How does a binder get a grip on a surface where oily side chains lie scattered among polar groups? Covering leucine or phenylalanine is usually rewarding, but each amide or hydroxyl buried alongside it gives up water and needs a new hydrogen-bond partner. That was the problem facing a nanobody against a DUF1488 domain-containing protein from Cupriavidus.

The target sequence: MSTAFLIFNPAPSEDGEQIGFSIAANGEDRSGFVSRSALDELAQGQIGSHLDIFERNLDRIQEVALQKWSEDPSLNPLMLGDHDF

The starting nanobody: EVQLVESGGGLVEAGGSLRLSCVASGLTTDNYALAWFRQVPGQEREFVSHIRWSSGSTYYADSVKGRFTISRDNAKNAMYLQMNELKPDDTAVYYCAAIHFSPGGGGFGRVNWFWGQGTQVTVSS

Predicted starting complex, target first:
Amino acid sequence: MSTAFLIFNPAPSEDGEQIGFSIAANGEDRSGFVSRSALDELAQGQIGSHLDIFERNLDRIQEVALQKWSEDPSLNPLMLGDHDF
Amino acid sequence: EVQLVESGGGLVEAGGSLRLSCVASGLTTDNYALAWFRQVPGQEREFVSHIRWSSGSTYYADSVKGRFTISRDNAKNAMYLQMNELKPDDTAVYYCAAIHFSPGGGGFGRVNWFWGQGTQVTVSS
Repeated sequence: MSTAFLIFNPAPSEDGEQIGFSIAANGEDRSGFVSRSALDELAQGQIGSHLDIFERNLDRIQEVALQKWSEDPSLNPLMLGDHDF
Repeated sequence: EVQLVESGGGLVEAGGSLRLSCVASGLTTDNYALAWFRQVPGQEREFVSHIRWSSGSTYYADSVKGRFTISRDNAKNAMYLQMNELKPDDTAVYYCAAIHFSPGGGGFGRVNWFWGQGTQVTVSS
């Protein structure tokens, strides 16, 4: 069954190695993170901060996050690396 | 307070089309999405489609891709669901929802769900 899955409010993590985001899914609030290496892969040479890259690729990140969460709904936080893209 | 009002439901023959509307009021930021869900009695609500208000980005459940189109009208604070090639399996009460994210410090935030009253769609064979 398809589910509502939306990501919100990306922000740099405290250590600067990831972009964290919030997830709204099926009445639960979760956290997700996308690694620097995944963002570098998404950028494909585009210029901008990792937050800029995240925002430009929001739909793709959301699609991948949904795929991974669907395979294992117990994941919390949901961690996205370059191999997920 | 956030209020959502659906309209446009009705009875339609299989293969036909119908357009649902949802008018939203009381939303104070652009950090939200509007969504359509549907529910058959005795079953859980099923996601149909959403649209992110700020960007207009859309997403569809696999069961409706290619047949349904979600859209928005910023001037009217309205969201629409154009439903084409309707099937008996599309029969349900359709709900508008608003999904609002209230940011917290350090990337933490709260997600708030708001729901309309629903509008019945019945597809006869």

All structures and binding effects here were calculated, and only experiments could confirm them. Numbering runs sequentially along each chain, without an antibody scheme. Every replacement was made in the nanobody, and each mutant was built on, and compared with, the best sequence so far, the working design.

## Mutant 1: F101M and G107S

The starting nanobody could not be placed reliably on the target, so neither old residue had contacts to speak of when F101M and G107S were made in CDR3, the third binding loop. The pair was predicted to boost binding and became the working design. M101 lay against target F8, N9 and S22, while S107 grazed target N9 and A11. Either replacement might have helped the loop settle.

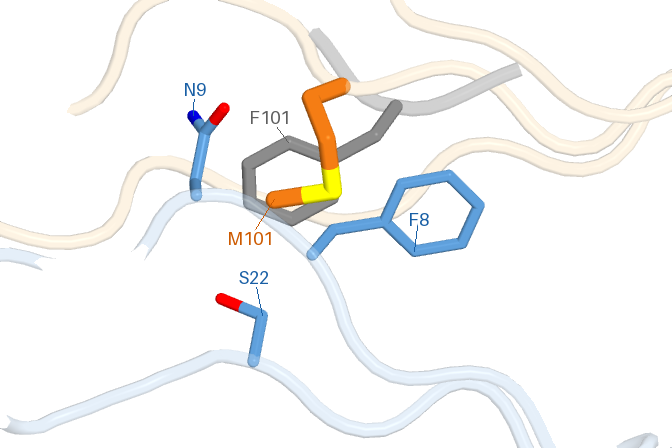
F101M beside target F8, N9 and S22, with the old side chain gray, the new one orange and target residues blue. These views use one predicted model apiece and draw its polar contacts as dashes; some don't hold up in repeat predictions, and the text doesn't count them.

## Mutant 2: S57W and Y59F

In CDR2, S57W and Y59F replaced residues that lightly touched target D59 and L66, respectively. This mutant ranked far worse and had no dependable placement. Tryptophan may have been too bulky beside the target helix, or the tyrosine hydroxyl may have mattered.

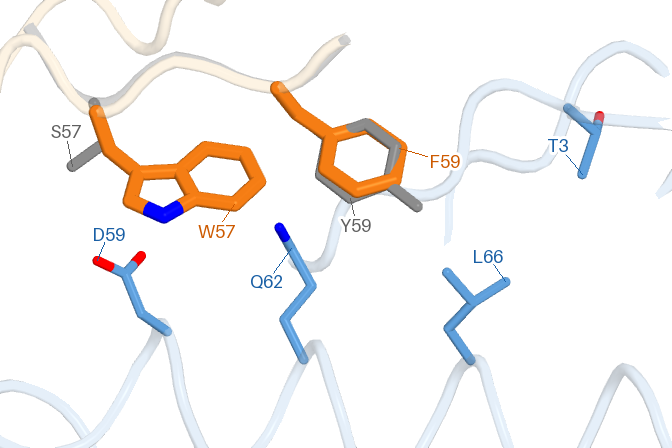
S57W and Y59F overlaid on the earlier pose, near target D59, Q62 and L66.

## Mutant 3: M101F, F108G and V111A

M101F restored phenylalanine beside target F8, N9 and S22. F108G removed a ring lying on target A11, G20, F21 and F33, from a residue whose backbone bonded to target N9 and S22. V111A trimmed a side chain resting on target A24 and D29. The result was a far better predicted binder, and all three were kept.

The nanobody shifted. F101 now covered target L6 and F8, G108 only brushed target S22, and A111 met target F8 while its backbone bonded to target D29. Binder I99 and W113 left target F8 and A24, but new hydrogen bonds ran from the backbones of S102 and G104 to target N9, and from G106 to the backbone of target S22. Smaller side chains plausibly let the loop's main chain approach, though no single replacement can take the credit.

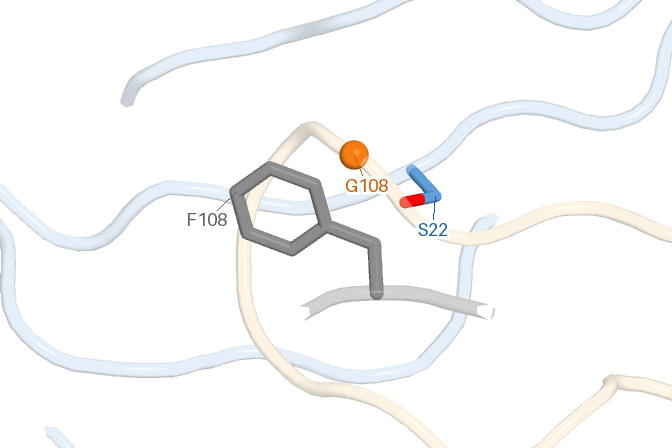
F108G near target S22, with the old binder overlaid on the new pose.

## Mutant 4: G104T, G105W and R110L

G104T and G105W replaced glycines at target N9, the first hydrogen-bonded and the second merely close. R110L replaced an arginine skimming target F8 and D29. The combination was computed to be strongly unfavorable. The new residues made only glancing contacts, G106 lost its backbone pairing with target S22, and S107 came off target F33. Added bulk may have distorted the loop.

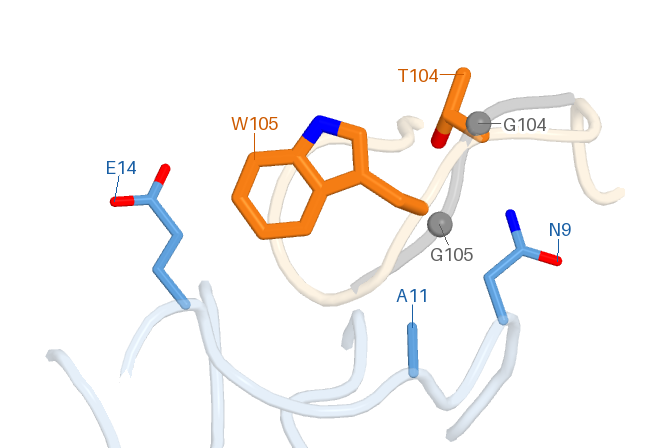
G105W and G104T with target N9, A11 and E14.

## Mutant 5: F101L and P103D

F101L exchanged the ring on target L6 and F8 for a branched chain, and P103D replaced a proline just reaching target N9. Together they were predicted to impair binding greatly. L101 still covered both hydrophobic residues, and both newcomers hydrogen-bonded to target N9. However, G106 lost its backbone pairing with target S22, and S107 its bond to target S31. The new bonds apparently could not pay for the rearrangement.

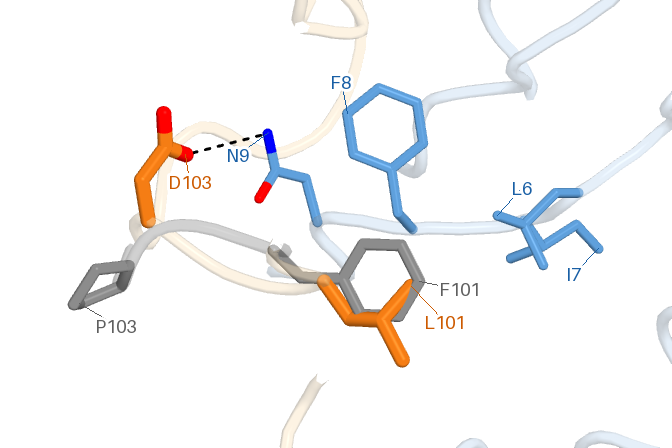
F101L and P103D with target L6, F8 and N9, the old binder overlaid on the new pose.

## Mutant 6: F101L, G109L and A111R

F101L returned at target L6 and F8, now with G109L, at a backbone bond to target S22, and A111R, beside target F8 and D29. This was a much poorer predicted binder, with no settled complex. Leucine and arginine may have crowded places that glycine and alanine had fitted.

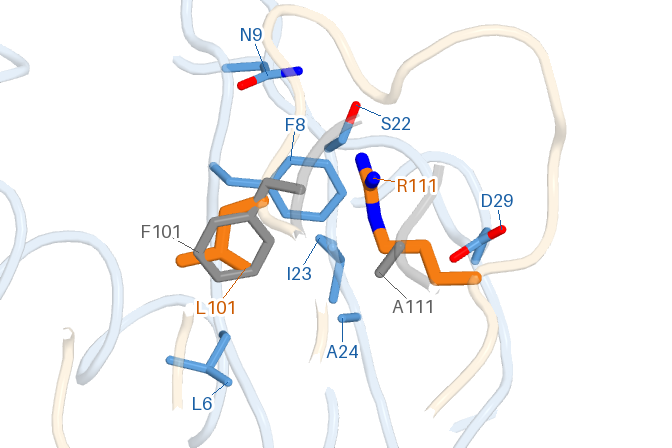
A111R and F101L overlaid on the earlier pose, near target L6, F8 and D29.

## Mutant 7: G105D and R110W

G105D and R110W altered residues in faint contact with the target, the glycine at N9 and the arginine at F8 and D29. They were predicted to diminish binding sharply, and the nanobody's position became uncertain. Both made the loop more negative, which may have suited the neighborhood of target D29 poorly.

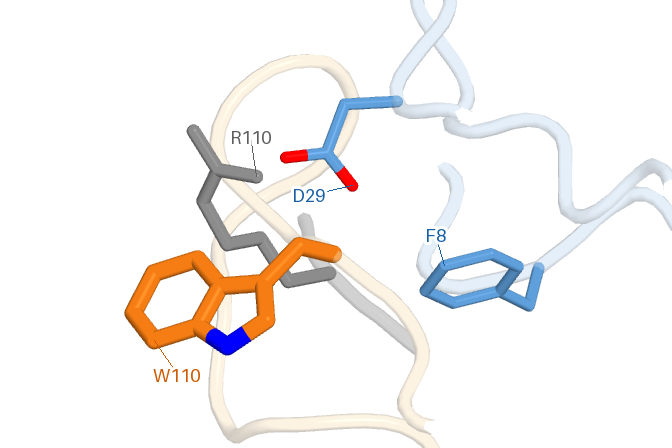
R110W with target F8 and D29.

## Mutant 8: G106L, R110S and A111V

G106L replaced a glycine paired backbone to backbone with target N9 and S22, while R110S and A111V changed residues beside target F8 and D29. The mutant ranked far worse. L106 only grazed target A11, S110 found no lasting partner, and V111 rested on target A24 and D29. With F101 leaving target L6, the contacts resembled those of mutant 1, suggesting that extra bulk had undone the close approach.

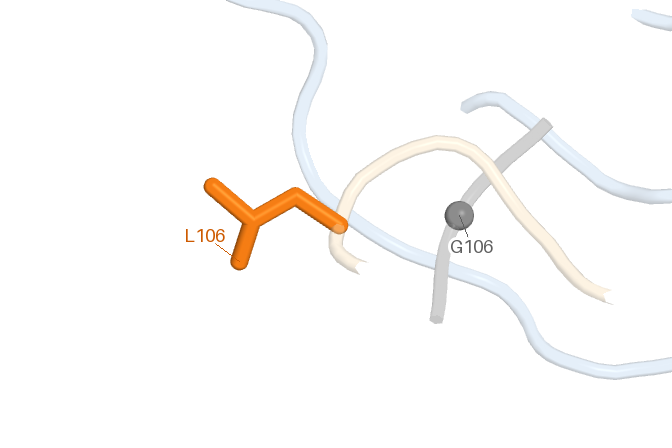
G106L, with the old binder overlaid on the new pose.

## Mutant 9: H100D, P103S and G105S

H100D changed a residue with no consistent target partner, and P103S and G105S changed two that brushed target N9. This set was computed to be favorable and joined the working design. D100 stayed out of contact, and the serines touched only lightly. Target N9 gained hydrogen bonds from binder N31 and the F101 backbone, while losing one from S102. The replaced residues' own contacts did not explain the gain, which may have come through loop shape.

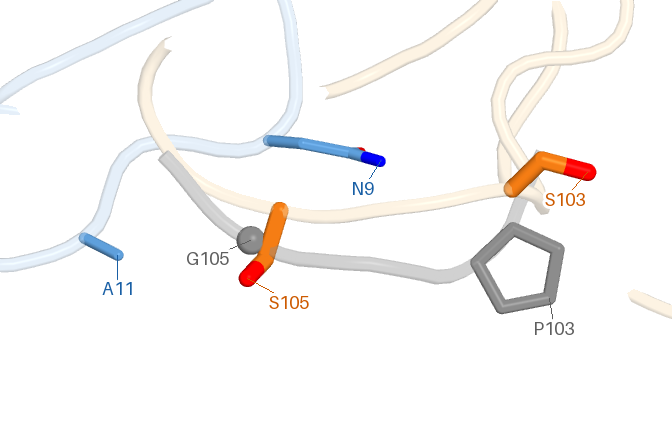
P103S and G105S with target N9 and A11.

## Mutant 10: R52Y and S57G

R52Y replaced an arginine that lay on target L58 and hydrogen-bonded to target Q62 and the I7 backbone. S57G removed a hydroxyl bonded to target D59. The pair was predicted to impair binding. Y52 kept the hydrogen bonds but lay on target L6 instead, and G57 lost contact. Binder Y59 moved from target L66 to D59 and Q62, and H50 lost its bond to the target F5 backbone. The rearranged network was presumably a poorer fit.

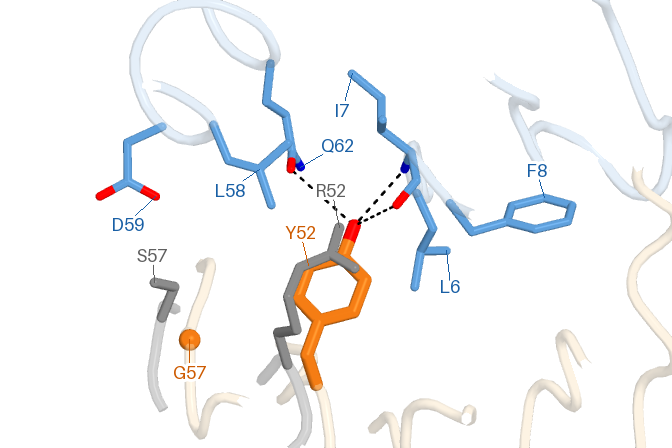
R52Y and S57G with target L6, I7, L58, D59 and Q62.

## Mutant 11: N31I, G104Q and S107N

N31I, in CDR1, and G104Q changed hydrogen-bond partners of target N9. S107N changed a serine resting on target F33, its backbone bonded to target S31. The mutant ranked far worse, without a trustworthy placement. Isoleucine cannot reproduce an amide's hydrogen bond, and the other replacements may have crowded the loop.

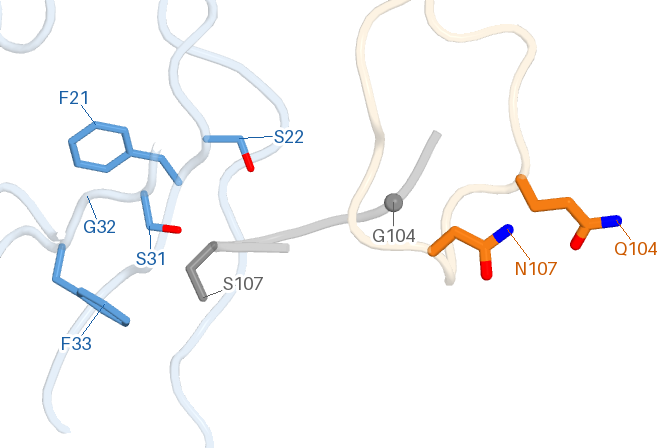
S107N and G104Q overlaid on the earlier pose, near target S22, S31 and F33.

## Mutant 12: F101W and A111W

F101W and A111W put tryptophan in place of two residues that both lay against target F8. They were computed to be highly unfavorable, and no reliable complex emerged. Although the patch was hydrophobic, it probably lacked room for two indole rings.

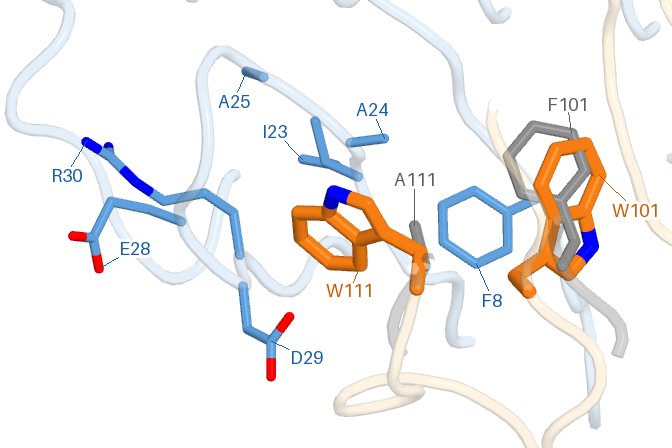
A111W and F101W with target F8, A24 and D29.

## Mutant 13: S107G and A111V

S107G and A111V restored starting residues, replacing the serine at target S31 and F33 and the alanine at target F8 and D29. This was a far poorer predicted binder, with no clear orientation. Glycine may have sacrificed the packing on target F33, and valine, also present in mutant 8, may have been too large for this arrangement.

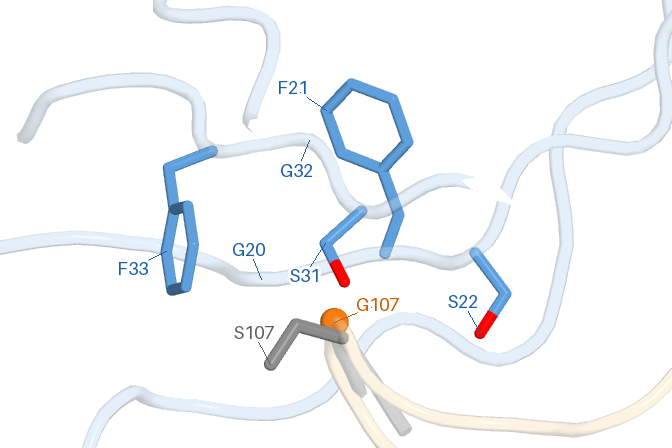
S107G with target S22, S31 and F33.

## Mutant 14: G106H, G108T and W113Q

G106H and G108T added side chains where the loop paired with target N9 and S22 and then skirted S22. W113Q removed a ring lying over target G27. These were predicted to diminish binding greatly, leaving the complex undefined. Glycine permits turns and close approaches that other residues resist, which may explain the cost, although the missing ring could also have contributed.

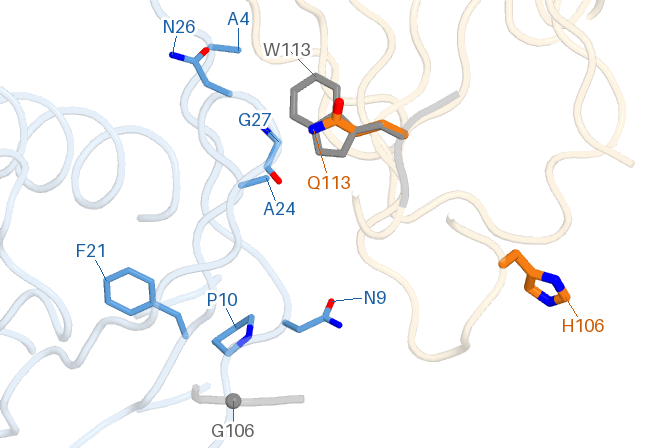
G106H and W113Q overlaid on the earlier pose, near target N9, A24 and G27.

## Mutant 15: R52L, S105T and S107L

R52L replaced the arginine at target I7, L58 and Q62. S105T and S107L enlarged the serines near target N9 and on target F33, respectively. The mutant ranked far worse and could not be positioned with confidence. Leucine cannot supply arginine's side-chain hydrogen bonds, a plausible cost alongside crowding at binder position 107.

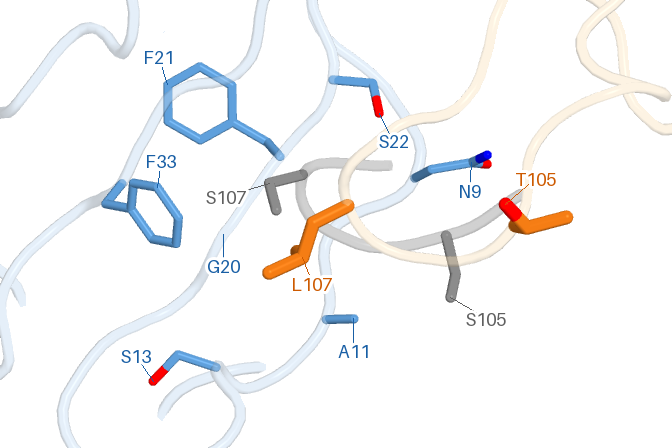
S107L and S105T with target N9, A11, G20 and F33.

## Mutant 16: S103Y, S105Q and S107T

S103Y and S105Q enlarged serines in loose contact with target N9, while S107T added a methyl group beside target S31 and F33. The mutant ranked about the same, so the working design stayed. Y103 and Q105 remained peripheral, which probably explains why their size was tolerated. T107 nestled against target G20, S31 and F33, but binder H50 lost its bond to target F5 and W113 left target G27, perhaps offsetting any gain.

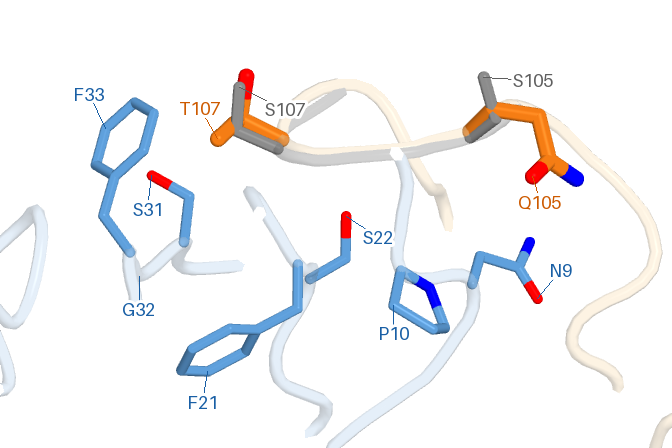
S107T and S105Q with target N9, S31 and F33.

## Mutant 17: F101H, G108P and G109V

F101H made the ring on target L6 and F8 more polar, and G108P and G109V replaced the glycines running past target S22. The set was computed to be very unfavorable, with no credible placement. Proline and valine may have restricted the backbone too much, and histidine probably matched the oily patch less well.

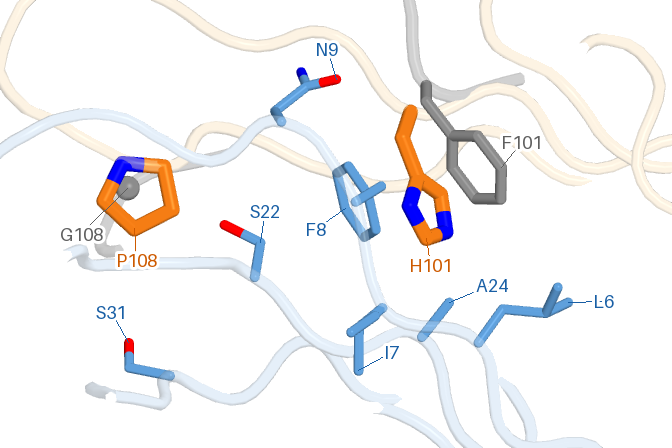
F101H and G108P overlaid on the earlier pose, near target L6, F8 and S22.

## Mutant 18: S57K, F101Q and W113S

S57K replaced the serine bonded to target D59, F101Q the ring on target L6 and F8, and W113S the ring on target G27. They were predicted to impair binding severely, and no bound arrangement was convincing. Losing both aromatic surfaces likely outweighed any attraction between lysine and aspartate.

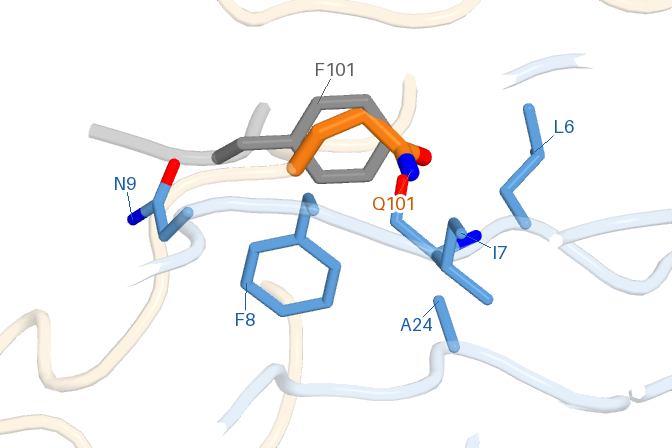
F101Q overlaid on the earlier pose, near target L6, F8 and N9.

## The design and its interface

The best design was mutant 9, which ranked far better than the start and had a confidently predicted interface. It carried H100D, P103S, G105S, G107S, F108G and V111A.

Its sequence: EVQLVESGGGLVEAGGSLRLSCVASGLTTDNYALAWFRQVPGQEREFVSHIRWSSGSTYYADSVKGRFTISRDNAKNAMYLQMNELKPDDTAVYYCAAIDFSSGSGSGGRANWFWGQGTQVTVSS

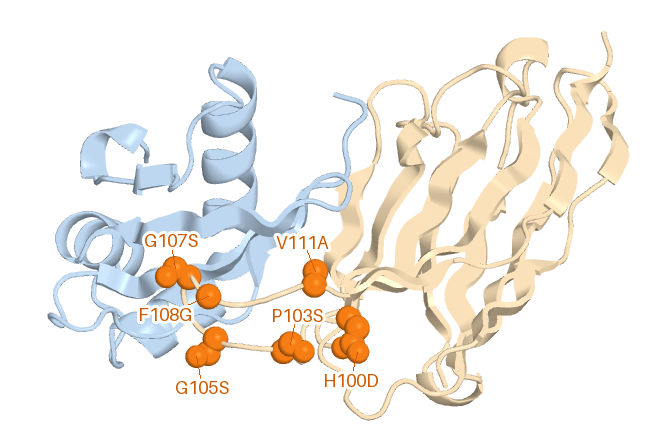
The final complex, with the target pale blue, the binder pale orange and side chains that differ from the start as orange spheres.

So what did this target want? The predictions favored a slim CDR3 that answered the polar groups with its own backbone. Binder G104, G106 and G109 hydrogen-bonded along target N9 and S22, with G108 between them. Small residues suited positions 107 and 111: serine, or perhaps threonine, at target S31 and F33, and alanine at target F8 and D29. Around them, F101 covered target L6 and F8, R110 formed a salt bridge with target D29, and W113 lay over target G27.

Outside that loop, the favored design offered polar side chains: N31 to target N9, H50 and R52 to the backbone of target F5 and I7, and R52 and S57 to target Q62 and D59. Framework F37 and F47 supported the target's N-terminal stretch, while A33 and Y59 met target L6 and L66.

Because replacements always came in groups, each positional preference remains an inference. With that caution, the predictions favored keeping phenylalanine at binder position 101, preserving the CDR2 hydrogen bonds, and confining variation to peripheral positions such as 103 and, more selectively, 105. They argued against adding bulk at binder positions 104, 106, 108, 109 and 111, where the loop ran close along the target.